Shaping a nanobody for a PemK/MazF toxin

How can one binder satisfy a surface where hydrophobic side chains, polar groups and charges of both signs lie side by side? That is the problem posed by this site on a type II toxin-antitoxin system PemK/MazF family toxin from Campylobacter helveticus. Every structure and binding effect described here is a computed prediction, and none has been measured.

Target sequence: MMVLSNEICKGDIYLIQFDPTIGDEIAKTRPAVILDNNYSNLELRIVVPITSWQDKFETWDWMLKLNANTLNGLAKDSAINCYQIKSISLERFVKKIGVVNPHTLKMINLIITSILLILFRS

Starting nanobody (VHH): QVQLQESGGGLVQAGGSLRLSCAASGQTSSIYNMGWFRQAPGKEREFVALIDFDDDATYYADSVQGRFTISRDNAETTVYLQMNSLKPEDTAVYYCAADARNAKNSGKLFSYWGQGTQVTVSS

Predicted structure:
């Protein structure tokens, strides 16, 4: 049960197993957005996990709302958790379920950049 | 620790239906989700379906979408796979699998696996 490296593209959504985890690390098998196209040539991909939407996320600026549709394959309205960005093994990949549109990818990149750059504000 | 036991496999004609069951026992309150995989002779094990225990979201392999339905019984921690419009290419051993909190992972997908149940679809 192996997902082939050449099938995985930036903007895909895969079911990915995040366990084992420690502490506040996001867990279980869940959807995630793929952020890179095999940049390193290692059997790794950079991803951000997806969780079900909750109203409290309206004020959490690292959460990006993602409504379910036929292209993304999500079962319900969700949030992309950009703070839980991870580099993970292809062995964790279960199944491609869809894709996000280019606008969503741009928003993810902006949120991650904002998180990283805020550490340099005076 | 969790034990999984599949049942419901058998021989069926193409176009027919079967319902597989997977009963979980042990520390079942720790289960996040359960799913089904299958392995045909000479092929790698492949994903079939998954159900998330928190929100009941379901996911399917493209080859079974619209024909198979995964569901669960909250009271007994049992997961079902209703297989309709069966085809000869659905012939395989079907395995139940589960993810659980704090399970000791062997470096492979899913922490717990059943022993499998044979499904044979004749033409």
């Amino acid at each position: 049960m192996m997902v082939l490296s050449n099938e995985i593209c930036k903007g895909d959504i895969y079911l990915i197993q995040f366990d084992p985890t420690i502490g506040d690390e996001i867990a279980k098998t869940r959807p995630a957005v793929i952020l890179d196209n095999n940049y390193s040539n290692l059997e790794l991909r950079i991803v951000v996990p997806i969780t079900s939407w909750q109203d409290k996320f309206e004020t959490w600026d690292w959460m990006l709302k993602l409504n379910a549709n036929t292209l993304n394959g999500l079962a319900k309205d969700s949030a992309i958790n950009c703070y839980q960005i991870k580099s993970i093994s292809l062995e964790r990949f279960v199944k491609k379920i869809g894709v996000v549109n280019p606008h969503t990818l741009k928003m993810i990149n902006l949120i991650i950049t904002s998180i990283l750059l805020i550490l340099f504000r005076s | 620790q969790v034990q999984l036991q599949e049942s419901g496999g058998g021989l069926v004609q193409a176009g027919g239906s079967l319902r597989l069951s997977c009963a979980a026992s042990g520390q079942t309150s720790s289960i996040y989700n359960m799913g089904w995989f299958r392995q045909a002779p000479g092929k790698e094990r492949e994903f079939v379906a998954l159900i998330d225990f928190d929100d009941d979201a379901t996911y399917y392999a493209d080859s079974v979408q619209g024909r198979f339905t995964i569901s669960r019984d909250n009271a007994e921690t049992t997961v079902y796979l209703q297989m309709n419009s069966l085809k000869p290419e659905d012939t395989a051993v079907y395995y139940c699998a589960a993810d659980a909190r704090n399970a000791k992972n062997s470096g492979k997908l899913f922490s717990y696996w059943g022993q499998g149940t044979q499904v044979t679809v004749s033409s």

Residues are numbered sequentially along each chain, without an antibody numbering scheme. Each step is compared with the working design, the best so far. Substitutions are always in the binder.

1. What follows from Leu50→Arg in CDR2 with Asp99→Glu in CDR3? Leu50 rests against target Leu15 and Thr29, while Asp99 hydrogen-bonds to target Gln17 and Thr29, near the like-charged Asp19. Result: The pair is predicted to be severely damaging, and no reliable binding pose emerges. Forcing a long, charged arginine against target Leu15 is a plausible cause.

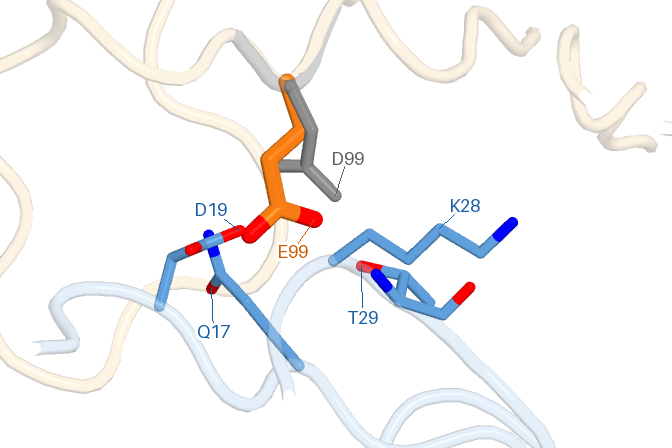
Asp99→Glu, overlaid on the earlier pose, near target Gln17, Asp19, Lys28 and Thr29, with the old side chain gray, the new one orange and target residues blue. Here and below, any dashes link polar atoms that lie close in one sampled model; some don't hold up in repeat predictions, and the text doesn't count them.

2. How do Asp52→Tyr and Thr58→Trp fare in CDR2? Asp52 forms a salt bridge with target Lys28, and Thr58 only grazes target Ala75. Result: Together they are predicted to be damaging. Tyr52 contacts target Thr29 and hydrogen-bonds to its backbone, while Trp58 adds little. Binder Tyr59 and Phe110 gain contacts, but these apparently cannot offset losing the salt bridge and binder Leu50's contact with target Leu15.

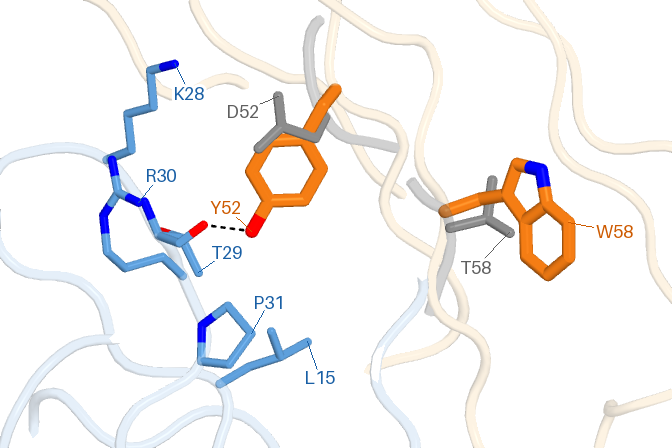
Asp52→Tyr and Thr58→Trp with target Leu15, Lys28, Thr29 and Pro31.

3. What does Lys108→Thr do in CDR3, where the lysine just brushes target Gln17? Result: The substitution is predicted to be tolerated, with essentially no change, and is not kept. Threonine makes the same faint contact, suggesting that this side chain contributes little.

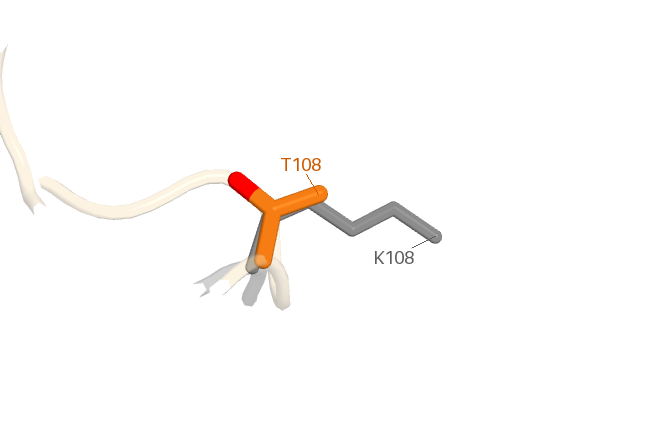
Lys108→Thr, with no target residue close enough to draw.

4. What if two acids grow by one carbon, through Asp54→Glu in CDR2 and Asp99→Glu? Asp54 pairs with target Lys28, and Asp99 hydrogen-bonds to target Gln17 and Thr29. Result: This step is predicted to be advantageous, and both substitutions enter the working design. Glu54 keeps the salt bridge. Glu99 keeps its hydrogen bonds, lies against target Lys28 and Thr29, and reaches the Thr29 backbone, though binder Asn105 loses touch with target Pro20. Extra reach may explain the gain, which cannot be assigned to either acid alone. Arg50 now looks the likelier culprit in step 1.

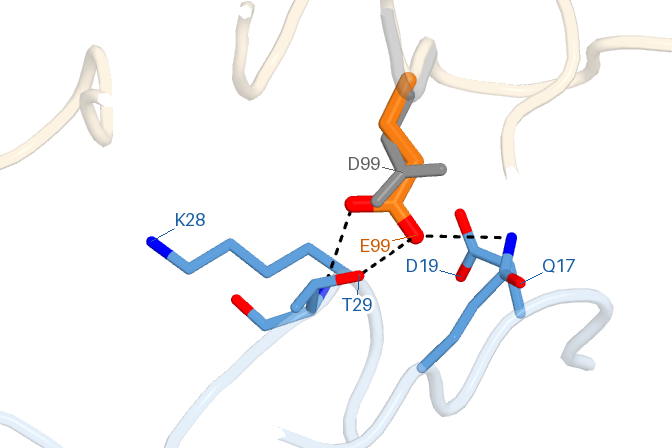
Asp99→Glu among target Gln17, Asp19, Lys28 and Thr29.

5. What comes of Tyr32→Asp in CDR1 with Leu109→Phe in CDR3? Tyr32 lies against target Ala27 and Lys28, and Leu109 against target Gln17, Arg92 and Val94. Result: The combination is predicted to be damaging. Phe109 retains the leucine's partners and adds target Met1, whereas Asp32 touches only Lys28. Losing the tyrosine ring and adding negative charge near target Asp19 may be the cost.

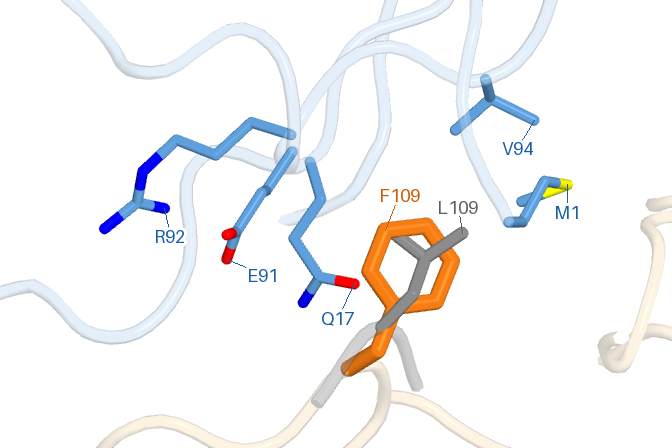
Leu109→Phe with target Met1, Gln17, Arg92 and Val94.

6. How do Phe53→Leu and Asp56→Gly play out in CDR2, where neither original residue steadily contacts the target? Result: The pair is predicted to be advantageous and joins the working design. The new residues make no steady contact either, but neighbouring Asp55 gains a backbone hydrogen bond to target Lys76. Glycine may let the loop settle differently, although the contacts explain the gain only partly.

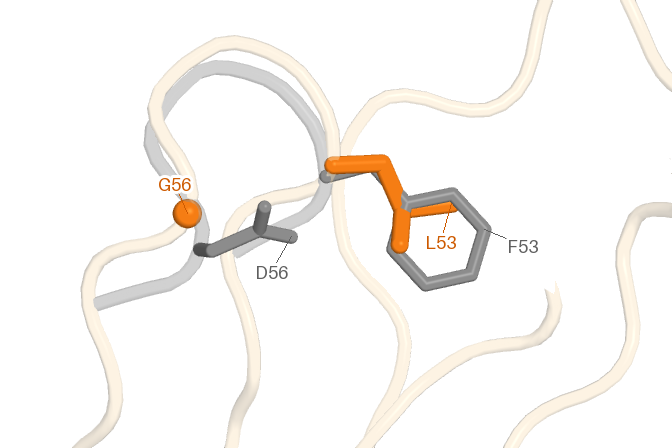
Phe53→Leu and Asp56→Gly, with no target residue near enough to show.

7. What is the effect of Tyr32→Phe with Asp52→Trp? Tyr32 now hydrogen-bonds to target Asp19 and touches both it and Lys28, while Asp52 pairs with Lys28. Result: The change is predicted to be highly damaging, leaving the pose uncertain. Phenylalanine lacks the hydrogen-bonding hydroxyl and tryptophan replaces a charge with bulk, so either could be responsible.

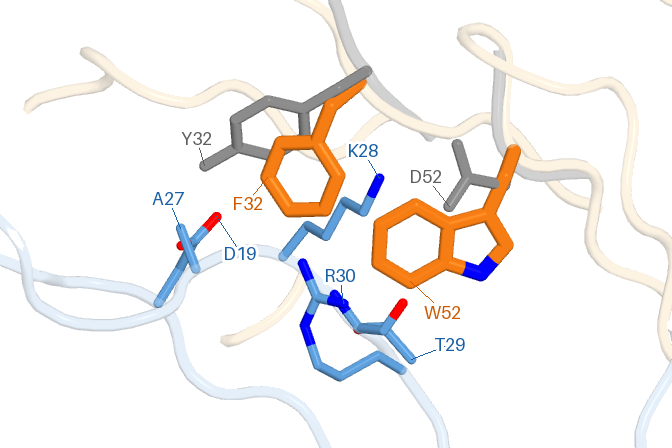
Tyr32→Phe and Asp52→Trp, overlaid on the earlier pose, near target Asp19, Ala27, Lys28 and Thr29.

8. Where do Leu50→Asp and Leu109→Phe lead? Leu50 touches target Thr29, and Leu109 meets target Gln17, Arg92 and Val94. Result: This step is predicted to be severely damaging, with no dependable model of the complex. Phe109 still allowed a pose in step 5, so suspicion falls on Asp50, whose charge would be costly to bury.

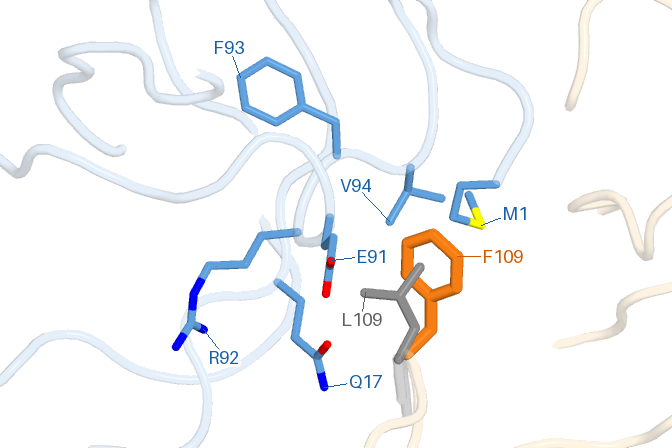
Leu109→Phe, overlaid on the earlier pose, near target Met1, Gln17, Arg92 and Val94.

9. What about Leu50→Gly with Asp52→Gln, at the residues that meet target Thr29 and Lys28 respectively? Result: These substitutions are predicted to be very damaging, and the binder cannot be placed reliably. Glycine probably leaves a cavity, and neutral glutamine cannot form a salt bridge. Their separate costs are unknown.

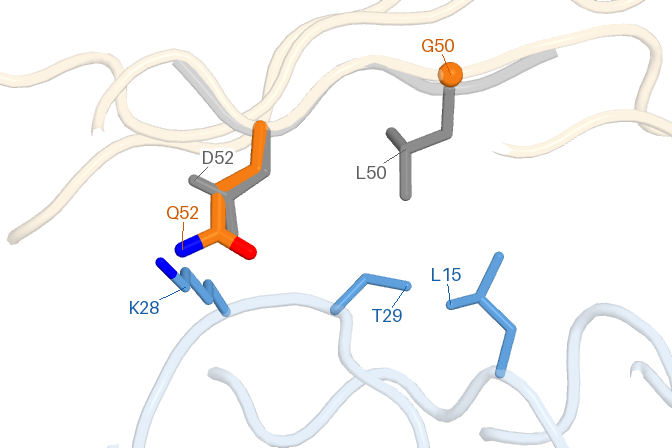
Asp52→Gln and Leu50→Gly, overlaid on the earlier pose, near target Leu15, Lys28 and Thr29.

10. How does the binder respond to Tyr32→Trp and Asp52→Pro? Both original residues contact target Lys28, and Tyr32 also hydrogen-bonds to target Asp19. Result: The pair is predicted to be severely damaging, and no convincing pose is found. Tryptophan may not reproduce the tyrosine's hydrogen bond, while proline removes the charge and could distort CDR2.

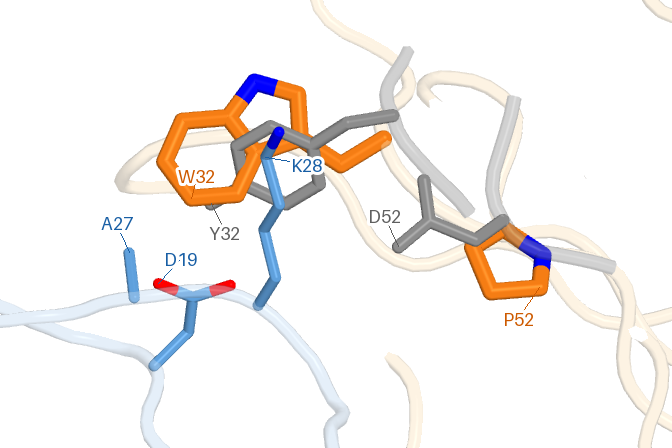
Tyr32→Trp and Asp52→Pro beside target Asp19, Ala27 and Lys28.

11. What does Tyr59→Arg do by itself in CDR2, where the ring lies across target Leu15, Pro31 and Ile97? Result: This single substitution is predicted to be highly damaging. Arginine still touches Leu15 and hydrogen-bonds to the backbone of target Gly73, but gives up Pro31 and Ile97. Binder Asp55 also stops resting against target Lys76. A flexible, charged chain seems a poor replacement for a flat ring on this hydrophobic patch.

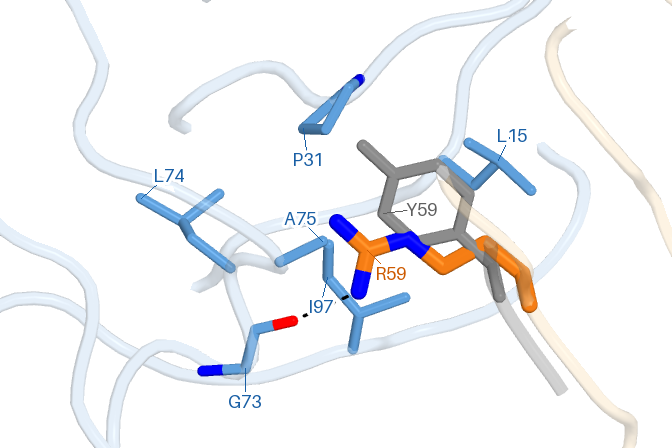
Tyr59→Arg with target Leu15, Pro31, Gly73 and Ile97.

12. What happens with Tyr59→Gly and, in CDR3, Phe110→Leu? Tyr59 covers target Leu15, Pro31 and Ile97, while Phe110 lightly touches target Gln17 and Thr29. Result: Together they are predicted to be severely damaging, with the pose left unresolved. Uncovering the hydrophobic patch is the likely cause, in line with step 11, though Leu110 may contribute.

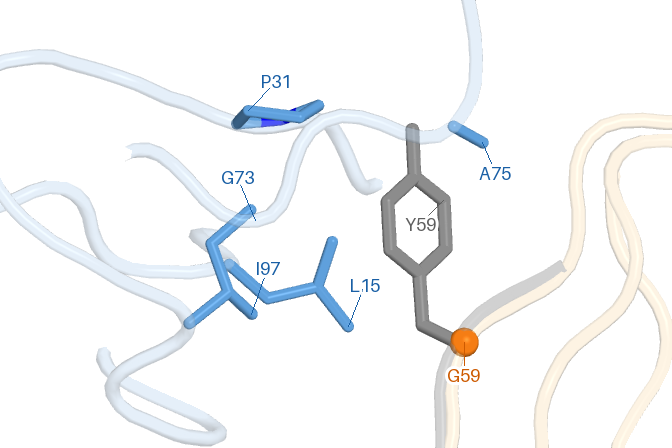
Tyr59→Gly, overlaid on the earlier pose, near target Leu15, Pro31 and Ile97.

13. How do Asp52→Lys and Ala57→Leu fare in CDR2? Asp52 pairs with target Lys28, and Ala57 makes slight contact with target Ala75. Result: The step is predicted to be very damaging and yields no trustworthy pose. Reversing the charge probably turns attraction to Lys28 into repulsion, and leucine could also crowd the target loop.

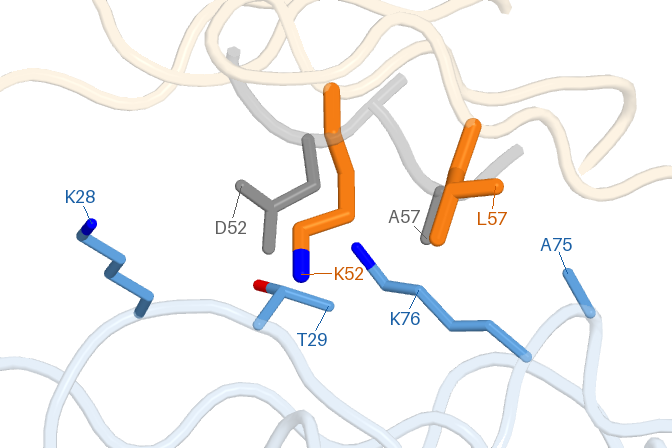
Ala57→Leu and Asp52→Lys near target Lys28, Thr29, Ala75 and Lys76.

14. What does Leu50→Phe do alone, at a position currently touching target Thr29? Result: It is predicted to be advantageous and becomes part of the working design. The ring reaches target Leu15 as well as Thr29. Binder Ala57 now meets target Lys76, and binder Tyr59 gains target Leu74 and a hydrogen bond to the Ala75 backbone. A larger nonpolar side chain appears to fill this space better and help seat CDR2.

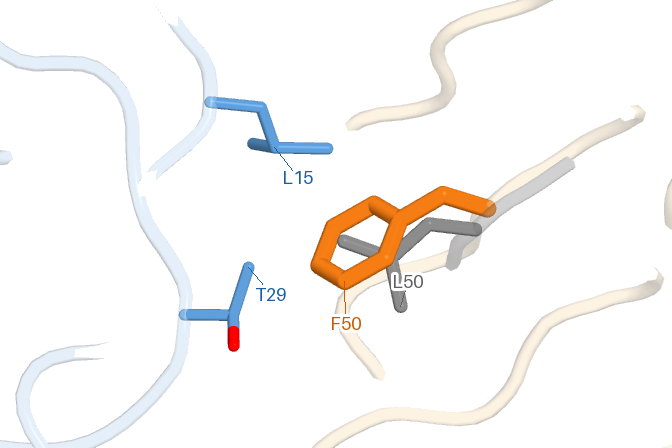
Leu50→Phe against target Leu15 and Thr29.

15. What follows from Lys108→Asn with Leu109→Tyr? Lys108 skims target Gln17, while Leu109 nestles among target Gln17, Arg92 and Val94. Result: The pair is predicted to be damaging. Asn108 remains peripheral. Tyr109 touches target Met1 and Arg92 but leaves Val94, and a backbone hydrogen bond to Gln17 passes from binder Phe110 to Tyr109. Given step 3, a poorer fit at position 109 is the likelier explanation.

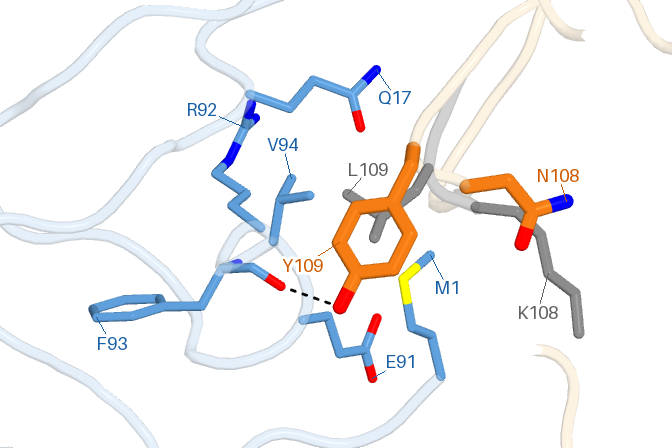
Leu109→Tyr and Lys108→Asn with target Met1, Gln17, Arg92 and Val94.

16. What is the outcome of Tyr59→Arg with Leu109→Val? Tyr59 now spans target Leu15, Pro31, Leu74, Ala75 and Ile97, and Leu109 contacts target Gln17, Arg92 and Val94. Result: This combination is predicted to be severely damaging, and the binder finds no reliable placement. Arg59 alone was very costly in step 11 and could account for it, so little is learned about valine.

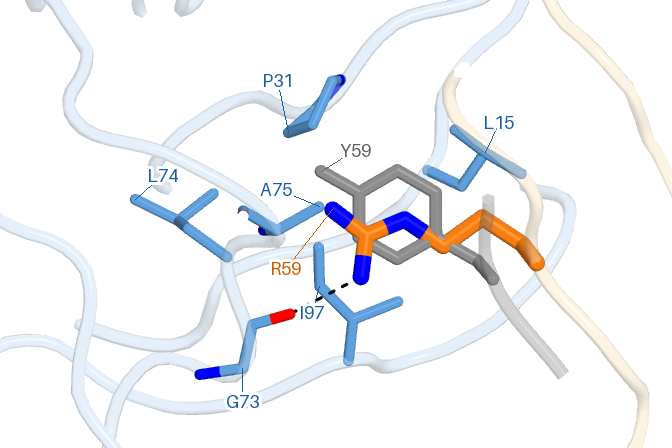
Tyr59→Arg near target Leu15, Pro31, Leu74, Ala75 and Ile97.

17. What does Asn33→Asp change in CDR1, where the asparagine hydrogen-bonds to the backbone of target Thr29? Result: The substitution is predicted to be tolerated, about level with the working design, and is not adopted. Asp33 keeps that bond and touches target Lys28 and Thr29, but sits near negatively charged Asp19. Binder Glu99 loses its hydrogen bonds to Thr29, while binder Leu109 gains a backbone bond to target Gln17. Gains and losses seem to cancel.

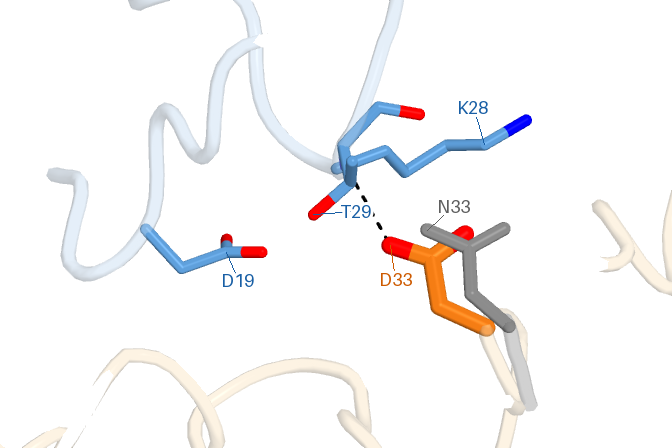
Asn33→Asp beside target Asp19, Lys28 and Thr29.

18. How do Phe50→Tyr and Tyr59→Lys fare? Both original rings touch target Leu15, with Phe50 also meeting Thr29 and Tyr59 extending to Pro31, Leu74, Ala75 and Ile97. Result: The pair is predicted to be highly damaging, without a credible pose. Lysine probably suits the patch as poorly as arginine does. A buried hydroxyl at position 50 might add to the cost, but is not tested alone.

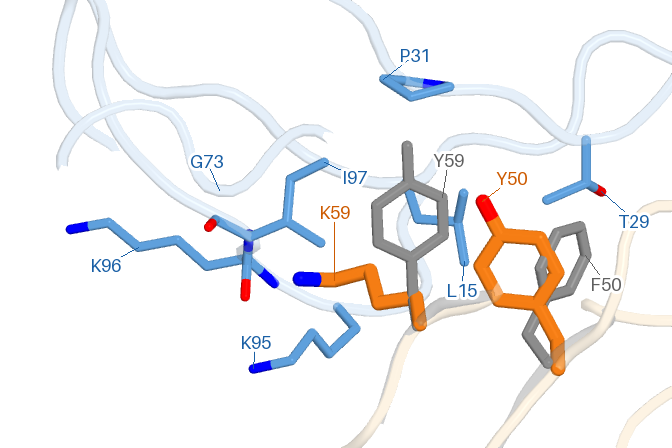
Tyr59→Lys and Phe50→Tyr, overlaid on the earlier pose, near target Leu15, Thr29, Pro31 and Ile97.

The best design overall comes from step 14 and carries Leu50→Phe, Phe53→Leu, Asp54→Glu, Asp56→Gly and Asp99→Glu. It is predicted to be far better than the starting nanobody, and its interface is modelled with confidence.

Final sequence: QVQLQESGGGLVQAGGSLRLSCAASGQTSSIYNMGWFRQAPGKEREFVAFIDLEDGATYYADSVQGRFTISRDNAETTVYLQMNSLKPEDTAVYYCAAEARNAKNSGKLFSYWGQGTQVTVSS

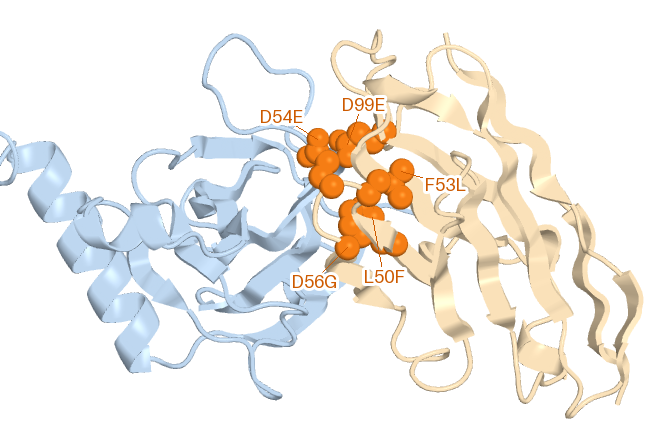
The whole final complex, with the target pale blue, the binder pale orange and side chains that differ from the start as orange spheres.

What does this target want from a binder? The predictions favor aromatic cover for the hydrophobic patch around target Leu15, with Phe at binder position 50 and Tyr at 59. Single substitutions support both choices. They also favor acids facing target Lys28, namely Asp52 and Glu54, along with Glu99 reaching target Thr29 and Tyr32 hydrogen-bonding to target Asp19. Leu109 appears to suit the space by target Arg92 and Val94, and Leu53 with Gly56 seems to help CDR2 indirectly. These preferences rest on paired substitutions and are less certain.

The binder's framework adds contacts that no step tests: Phe47 against target Leu15, Val94 and Lys95, Asp62 paired with Lys95, and Arg45 bonded to Met1 through the backbone. Position 33 accepts Asn or Asp, and 108 accepts Lys or Thr. The predictions argue against charged residues or glycine at 50 and 59, against giving up the acid at 52, and, more tentatively, against replacing Tyr32 or putting an aromatic ring at 109.